Biochemist: The target is a bacterial archease, or possibly one domain of it. Its sequence is MIPYEFIEHTADIGIKVKGDSPQDVFIDAARGMFNIIADTRRIKPKEQIEITQEAQGYDELLRGWLSELLYQFSVSGIVFNEFSIQSLSPDAVKAIAWGERAPGQIKTEIKAVTYHELEFKQTKDGYEARVIFDV

The binder is a 114-residue nanobody, numbered sequentially along its chain rather than by an antibody scheme, and it starts as QVQLVETGGGLVQPGGSLRLSCTASGFSVRTQPMTWYRQAPGKQRELVAVIGGNSDYTNYTDSVRGRFTISRDNTKNMVYLQMNSLKPEDTAVYYCNVLNGDSWGQGTQVTVSS

Modelled complex:
């Protein structure tokens, strides 16, 4: 009897975000991602990082934005819950994020921000995006 | 596109009060930390007050603490600065912005003199 077995990881978690502007969508998507990762209700804005990302189009830029925040969390342990976008275009974002280390507050590990069903679109009421995470 | 329009400045005697208003468009003031800056003649622009986007915190530069109050109305997409006990040293052009934002309005002049 083999003492372990491989299991297929088929459950993904995603978010769908609506906002009046691309900036609102980017920030609320980041908040959504960190609310999957951790309980952010008690996180204080003690530490900051600068984020710069470039891509071609808002959808790829959104993935890059979330992926860089996820990377910074993975190397620093900082759970981010406050964000300021200095500039945003379809090709680039420049921003600052704040948070603090909260090792006891982790709920779910996100391994990656995927390309699966990635979407960023303008609607009649504003903008919306969909992002799927590998957990 | 991001636009910021500051209003409410004017000439006031020392000890007086003013309320500044900032109307934002192109983004929601609820999502990001909002700030007031000021720039006196011949000086660098300085941060005066901040209100958090996701949290309820406020903070102020030492020279205005206890005299100035930053607030926000998410329904109107506006930010305010209530300025009490004004001093000549508060004379400046006042600007609102997203914390560390790159888009600036024209500002509103506050002049405190006898």
């Amino acid at each position: 009897m083999i003492p372990y077995e491989f299991i297929e990881h088929t459950a993904d978690i995603g978010i769908k975000v609506k906002g009046d502007s691309p900036q609102d969508v980017f920030i609320d998507a980041a908040r959504g991602m960190f609310n999957i990762i951790a309980d952010t209700r008690r996180i204080k804005p003690k530490e900051q990082i600068e984020i710069t990302q470039e891509a071609q189009g808002y959808d790829e830029l959104l993935r890059g934005w979330l992926s860089e925040l996820l990377y910074q969390f993975s190397v620093s342990g900082i759970v981010f819950n406050e964000f300021s976008i200095q500039s945003l275009s379809p090709d680039a974002v420049k921003a600052i994020a704040w948070g603090e280390r909260a090792p006891g507050q982790i709920k779910t590990e996100i391994k990656a921000v995927t390309y699966h069903e990635l979407e960023f679109k303008q609607t009649k009421d504003g903008y919306e995006a969909r992002v799927i995470f590998d957990v | 596109q991001v636009q910021l329009v500051e209003t409410g400045g004017g000439l006031v005697q020392p000890g007086g009060s003013l309320r500044l208003s900032c109307t934002a468009s192109g983004f929601s003031v609820r999502t990001q930390p909002m700030t007031w800056y000021r720039q006196a003649p011949g000086k660098q622009r300085e941060l005066v007050a901040v209100i958090g986007g996701n949290s309820d915190y406020t903070n102020y530069t030492d020279s205005v603490r206890g005299r100035f109050t930053i607030s926000r109305d998410n329904t109107k997409n506006m930010v305010y600065l209530q300025m009490n006990s004004l001093k000549p040293e508060d004379t400046a052009v006042y600007y609102c912005n997203v914390l560390n934002g790159d888009s600036w309005g024209q500002g509103t002049q506050v002049t405190v003199s006898s």

Where is the site?

Structural biologist: It spans a helical surface, including target Asp24, Ile27, Asp28 and Arg31, and neighbouring strands carrying target Glu82 through Gln86, Ile96 and Trp98. Target Pro45 lies in a loop. All the structures and binding effects we discuss are computed, not measured. Each design is built on, and compared with, the best so far, the incumbent.

Biochemist: What does p.Thr31Trp do, in CDR1?

Structural biologist: Thr31 hydrogen-bonds to target Asp24, rests against that residue and target Ile27, and makes a backbone hydrogen bond to target Arg31. The design is predicted to bind far worse and has no reliable pose. An indole is probably too bulky for this spot against the helix.

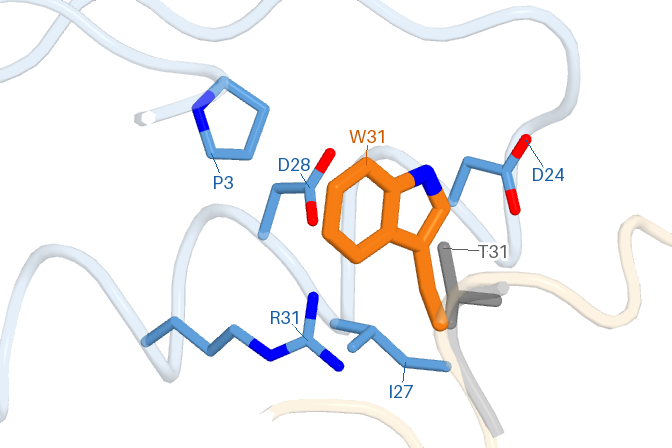
The p.Thr31Trp edit near target Asp24, Ile27, Asp28 and Arg31, with the old side chain gray, the new one orange and target residues blue. Dashes in these pictures mark polar contacts in a single prediction; the text goes by what most predictions agree on, which may be fewer bonds.

Biochemist: Next door, Arg30 forms a salt bridge with target Asp28 but also lies near the like charge of target Arg31. What about p.Arg30Asp?

Structural biologist: The predicted effect is negative. The binder's placement becomes uncertain, plausibly because a salt bridge gives way to repulsion between carboxylates.

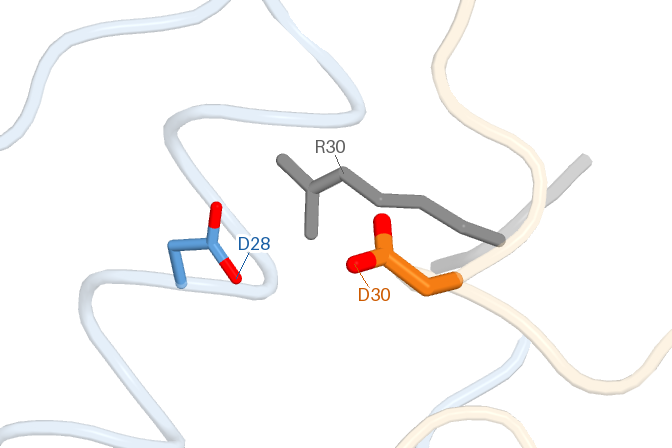
The p.Arg30Asp edit with target Asp28.

Biochemist: In CDR2, how does p.Gly53Asn fare?

Structural biologist: Gly53 hydrogen-bonds through its backbone to target Glu82. This design ranks lower, with no trustworthy pose. Glycine may allow a close approach or a backbone turn that asparagine disturbs.

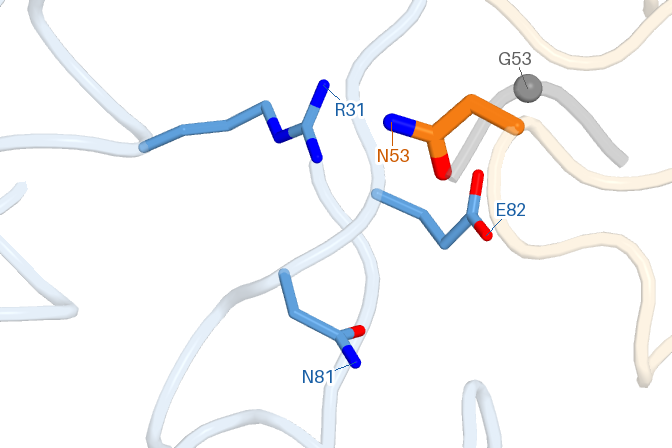
The p.Gly53Asn edit near target Arg31, Asn81 and Glu82.

Biochemist: In CDR3, Leu99 leans on target Trp98 and makes a backbone hydrogen bond to target Ser84. And p.Leu99Trp?

Structural biologist: That is expected to be a stronger binder, and it becomes the incumbent. Trp99 keeps both interactions and also reaches target Pro45, so the broad ring probably covers more nonpolar surface. Elsewhere, binder Ser55 gains hydrogen bonds to target Glu82, while binder Asn100 loses its packing against target Ile96.

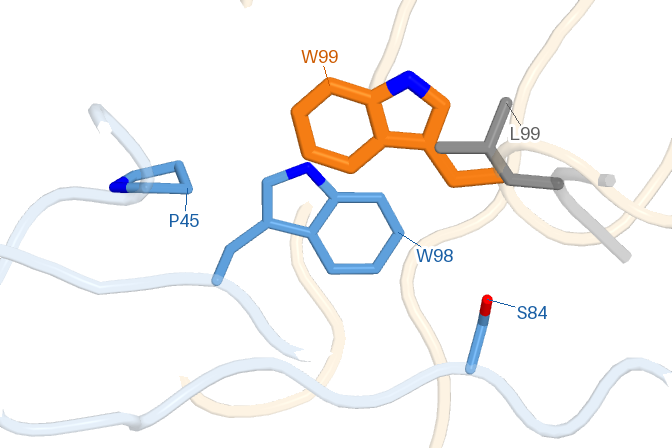
The p.Leu99Trp edit with target Pro45, Ser84 and Trp98.

Biochemist: Ser55, in CDR2, now engages target Glu82 through both backbone and side chain. What happens with p.Ser55Thr?

Structural biologist: It is predicted to be tolerated, ranking about level, so the incumbent stays. Threonine preserves those hydrogen bonds, presumably because it too has a hydroxyl on a short side chain. CDR3 loses its contact with target Pro45 and its backbone bonds to target Ser84 and Gln86, while binder Pro33 meets target Glu82, all with little net effect.

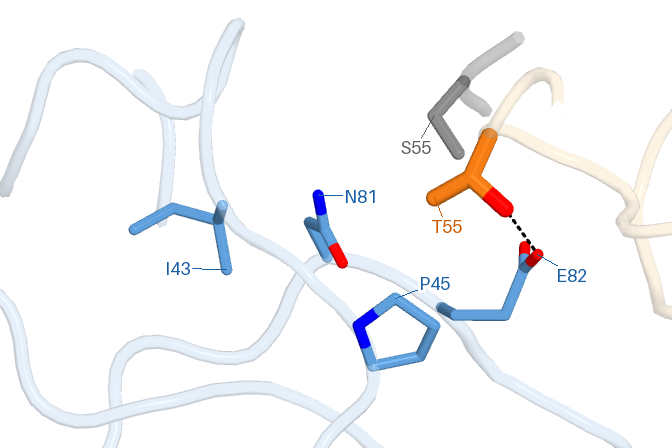
The p.Ser55Thr edit near target Ile43, Pro45, Asn81 and Glu82.

Biochemist: Back to Arg30 and its salt bridge with target Asp28: what of p.Arg30Pro?

Structural biologist: The design ranks far lower and cannot be placed with confidence. Like aspartate, proline removes the positive charge. It also restricts the backbone and lacks an amide hydrogen, which may distort CDR1.

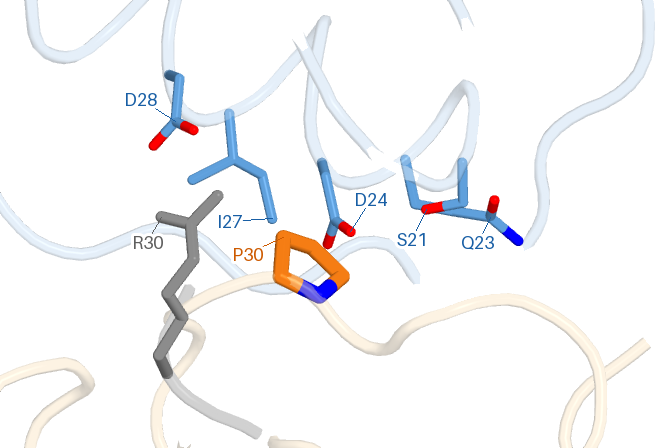
The p.Arg30Pro variant laid onto the earlier design's pose, near target Asp24, Ile27 and Asp28.

Biochemist: What does p.Asn54Arg do in CDR2?

Structural biologist: Asn54 sits against target Arg31, hydrogen-bonds to the backbone of target Asn81, and uses its own backbone to bond with target Glu82. The edit is predicted to be severely damaging, and no dependable pose emerges. A long, positive side chain might crowd and repel target Arg31, where a compact, neutral amide fits.

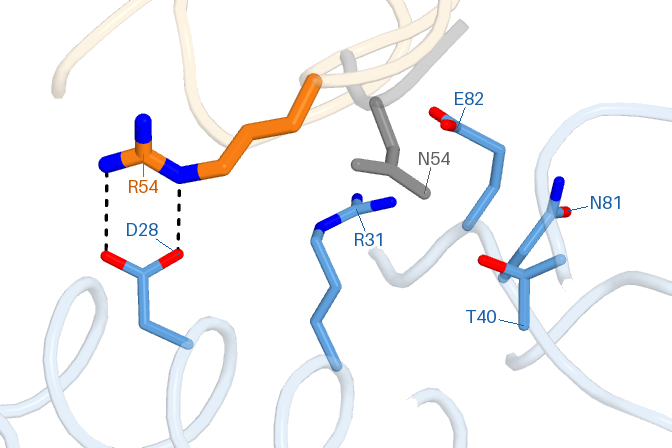
The p.Asn54Arg edit near target Arg31, Asn81 and Glu82.

Biochemist: Gly52, in the same loop, only grazes target Glu82. How about p.Gly52His?

Structural biologist: It is predicted to bind worse. His52 does pack against target Pro45 and Glu82, but binder Ser55 loses its hydrogen bonds to that glutamate and binder Trp99 leaves that proline. The new ring seems to displace useful interactions.

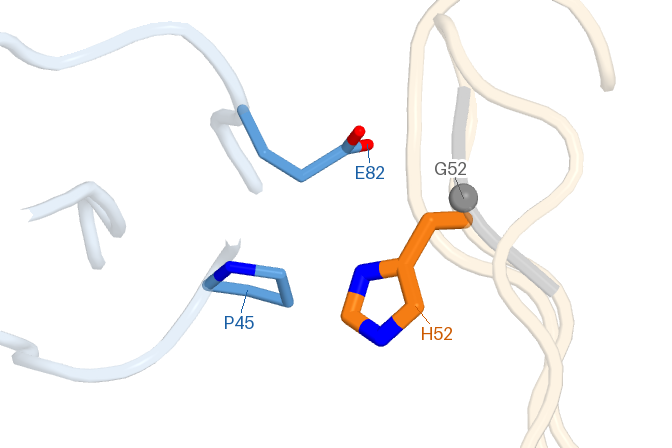
The p.Gly52His edit with target Pro45 and Glu82.

Biochemist: In CDR1, Ser28 hydrogen-bonds to target Asp24 through backbone and side chain. What follows from p.Ser28Gly?

Structural biologist: A design expected to be a weaker binder. The backbone bond survives, but the hydroxyl's bond is gone. That loss, perhaps with added loop flexibility, is the likely cost.

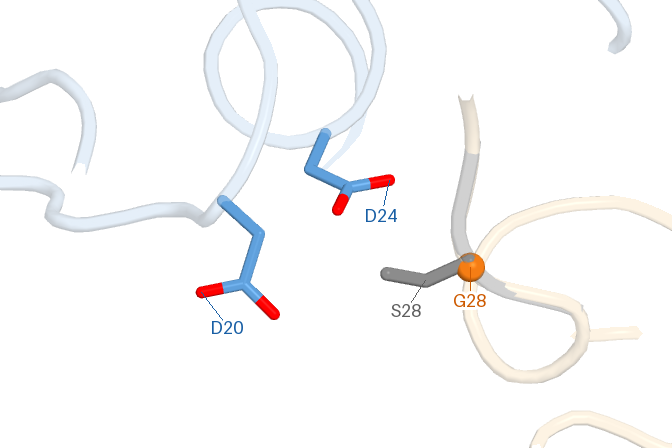
The p.Ser28Gly edit near target Asp20 and Asp24.

Biochemist: And p.Val98Ala, in CDR3?

Structural biologist: Val98 has only glancing contact with target Ser84 and Ile85. The predicted effect is negative. Ala98 still brushes the serine, and binder Trp99 loses target Pro45, although binder Gln32 gains a hydrogen bond to target Ser84 and binder Asn100 regains target Ile96. Those mixed changes explain little; valine may help support the loop.

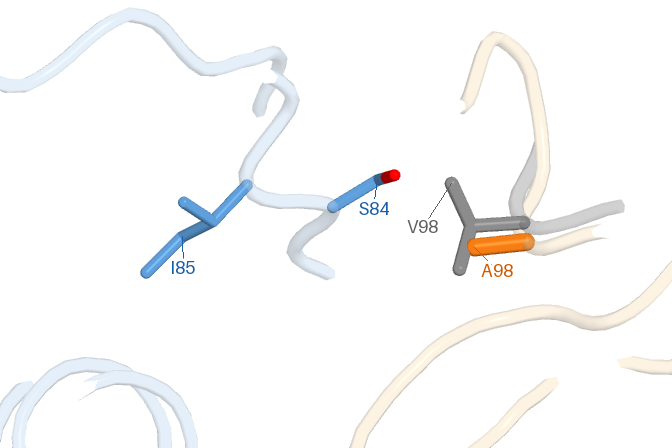
The p.Val98Ala edit with target Ser84 and Ile85.

Biochemist: Returning to Ser55 and its hydrogen bonds with target Glu82, what does p.Ser55Lys give?

Structural biologist: A design predicted to bind far worse, with no convincing pose. Lysine could in principle pair with glutamate, but it is probably too long to replace a hydroxyl working at close range.

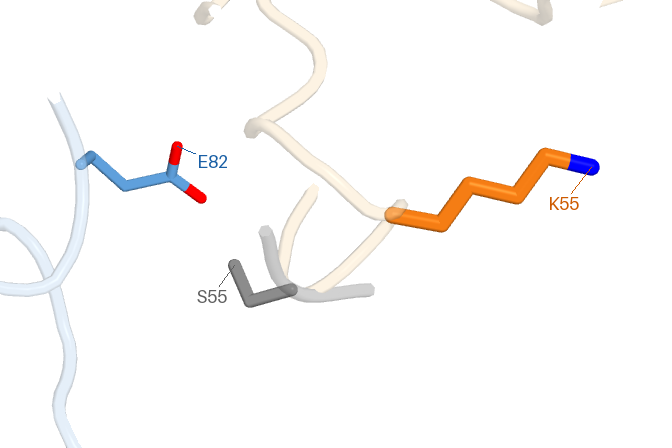
The p.Ser55Lys variant laid onto the earlier design's pose, with target Glu82.

Biochemist: And p.Ser55Asp, replacing that same partner of target Glu82?

Structural biologist: It ranks lower. Asp55 makes no persistent contact with the target, and is likely repelled by the glutamate. Taken together, the serine, threonine, lysine and aspartate results suggest that this position suits a small, neutral hydrogen-bond donor.

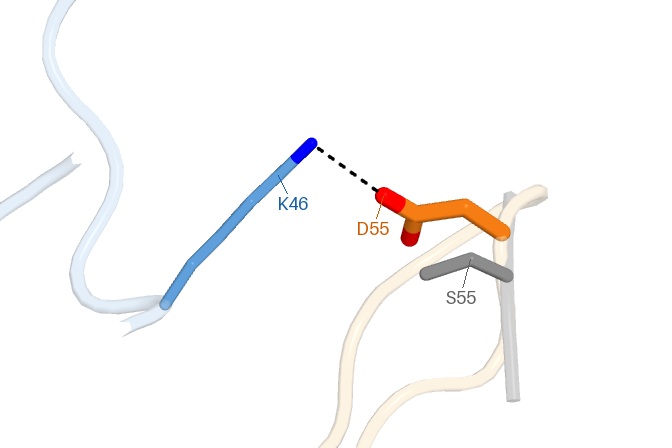
The p.Ser55Asp edit near target Lys46, with the old binder laid onto the new pose.

Biochemist: Gly26, in CDR1, just skims target Ser21 and Gln23. What about p.Gly26Val?

Structural biologist: The edit is predicted to be damaging. Val26 skims the same residues, and binder Gln32 even gains a hydrogen bond to target Ser84, so the contacts do not account for it. A branched side chain may strain a backbone shape that glycine adopts easily.

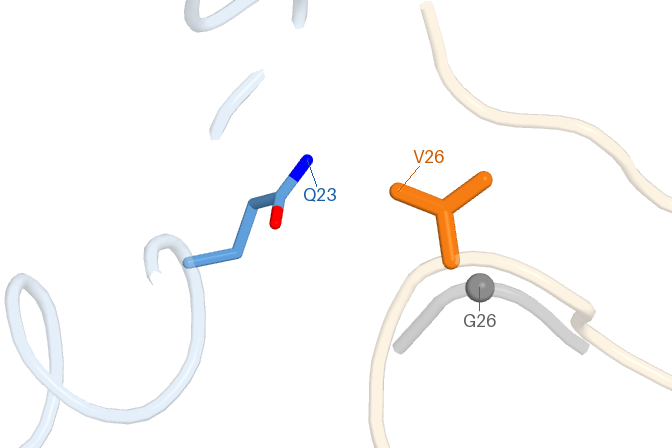
The p.Gly26Val edit with target Gln23.

Biochemist: How does p.Ser28Leu fare, at the serine that hydrogen-bonds to target Asp24?

Structural biologist: It is expected to be a much weaker binder, and its pose is unresolved. Like glycine, leucine lacks the hydroxyl, and it probably also pushes nonpolar bulk against an acidic surface.

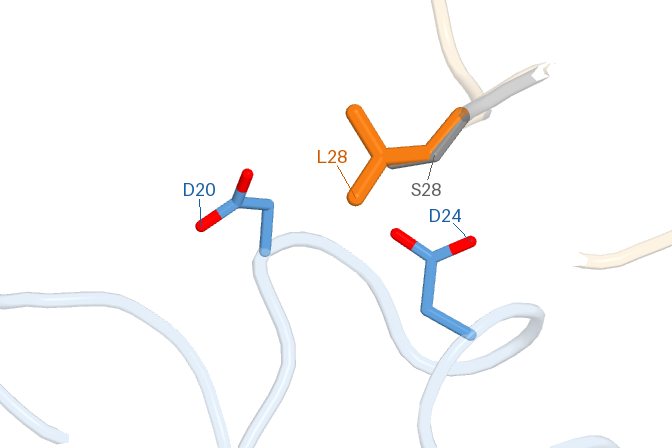
The p.Ser28Leu variant laid onto the earlier design's pose, near target Asp20 and Asp24.

Biochemist: In CDR3, Asn100 makes a backbone hydrogen bond to target Gln86. What does p.Asn100Gly do?

Structural biologist: It is predicted to be advantageous, and the new incumbent carries it alongside Trp99. Gly100 keeps the bond, which needs no side chain. No new contact explains the gain, though glycine may let the loop settle against the strand with less strain.

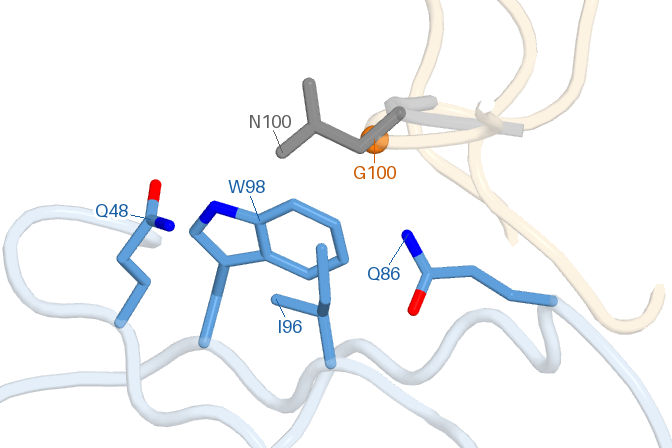
The p.Asn100Gly edit near target Gln86, Ile96 and Trp98.

Biochemist: What happens with p.Thr31Tyr?

Structural biologist: In the incumbent, Thr31 hydrogen-bonds to target Asp24 and nestles against it and target Ile27. The design ranks lower. Tyr31 lies against target Ile27 and Asp28 without that hydrogen bond. Binder Arg30 also loses its salt bridge, and binder Gly100 its bond to target Gln86. As with tryptophan, a large ring appears to fit poorly here.

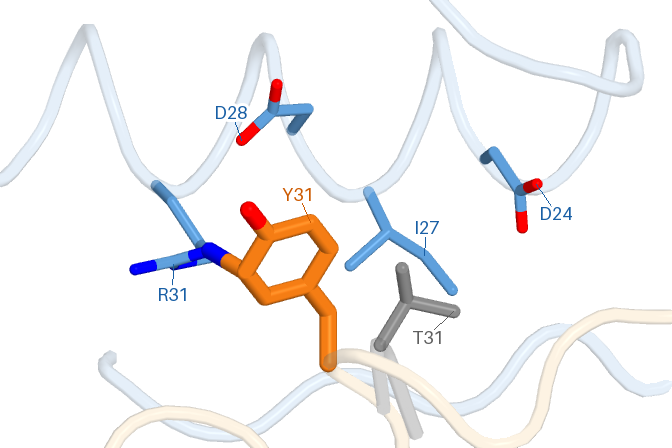
The p.Thr31Tyr edit with target Asp24, Ile27, Asp28 and Arg31.

Biochemist: Phe27, also in CDR1, lightly touches target Ser21, Gln23 and Asp24. And p.Phe27Val?

Structural biologist: This design is predicted to bind better and takes over as the incumbent. Val27 has no lasting target contact, but binder Arg30 gains a salt bridge to target Asp24. Meanwhile, binder Ser28 loses its hydrogen bonds to that aspartate, and binder Pro33 moves off target Ser84. The benefit is probably indirect, with the smaller residue letting CDR1 shift and Arg30 reach both helix aspartates.

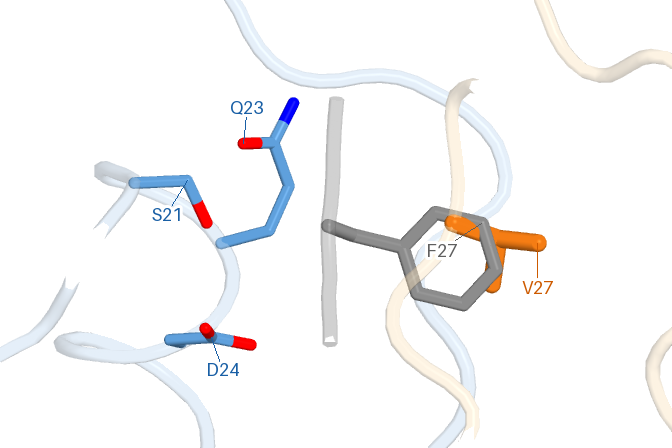
The p.Phe27Val edit near target Ser21, Gln23 and Asp24.

Biochemist: What about p.Thr31Ala?

Structural biologist: Here Thr31 hydrogen-bonds to target Asp24, packs against it and target Ile27, and bonds through its backbone to target Arg31. The predicted effect is strongly negative. Ala31 retains the packing and backbone bond but loses the side-chain bond to the aspartate. Binder Ser28 regains a bond there, apparently without compensating, and binder Pro33 loses target Phe83. With the aromatic edits, this suggests that position 31 needs both compactness and a well-placed hydroxyl.

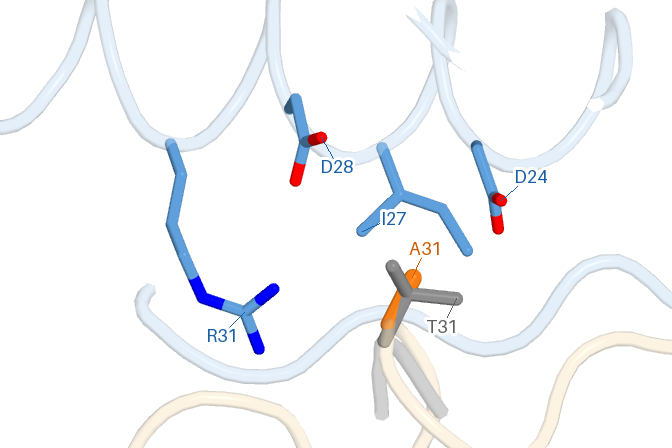
The p.Thr31Ala edit with target Asp24, Ile27, Asp28 and Arg31.

Biochemist: Which design is best overall?

Structural biologist: The one carrying p.Leu99Trp, p.Asn100Gly and p.Phe27Val. It ranks far higher than the starting design, and its interface is predicted with confidence. Its sequence is QVQLVETGGGLVQPGGSLRLSCTASGVSVRTQPMTWYRQAPGKQRELVAVIGGNSDYTNYTDSVRGRFTISRDNTKNMVYLQMNSLKPEDTAVYYCNVWGGDSWGQGTQVTVSS

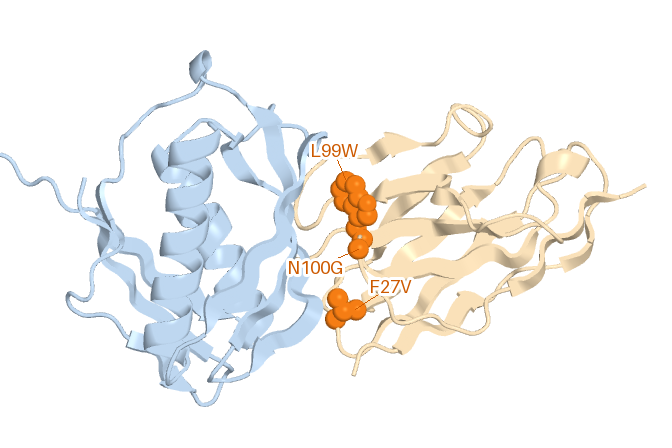
The whole final complex, with the target pale blue, the binder pale orange and side chains that differ from the start as orange spheres.

Biochemist: So what does this target want from a binder?

Structural biologist: At the helix, the predictions favor a positive Arg30 facing target Asp24 and Asp28, and a compact Thr31 that hydrogen-bonds to target Asp24 while touching target Ile27. Behind them, valine is preferred to phenylalanine at binder position 27. Binder Gln32 bonds to the backbone of target Ile85, binder Pro33 rests on target Phe83 and Trp98, and binder Tyr57 on target Pro45, though no edit tests those positions.

Around target Glu82, they favor a trim CDR2, with glycines at 52 and 53, asparagine over arginine at 54, and serine or threonine at 55. In CDR3, they favor valine at 98, a broad aromatic at 99 spanning target Pro45 and Trp98, and glycine at 100, with the backbone hydrogen-bonding to target Ser84 and Gln86.

They argue against aspartate or proline at binder position 30, aromatics or alanine at 31, either charge at 55, and added bulk at 26 and 52 through 54. Serine also beats glycine and leucine at 28, although that comparison comes from before it loses its bonds to target Asp24. Bulk is favored on the nonpolar patch by target Pro45 and Trp98, while the polar parts of the site mostly call for small side chains and precisely placed hydrogen bonds.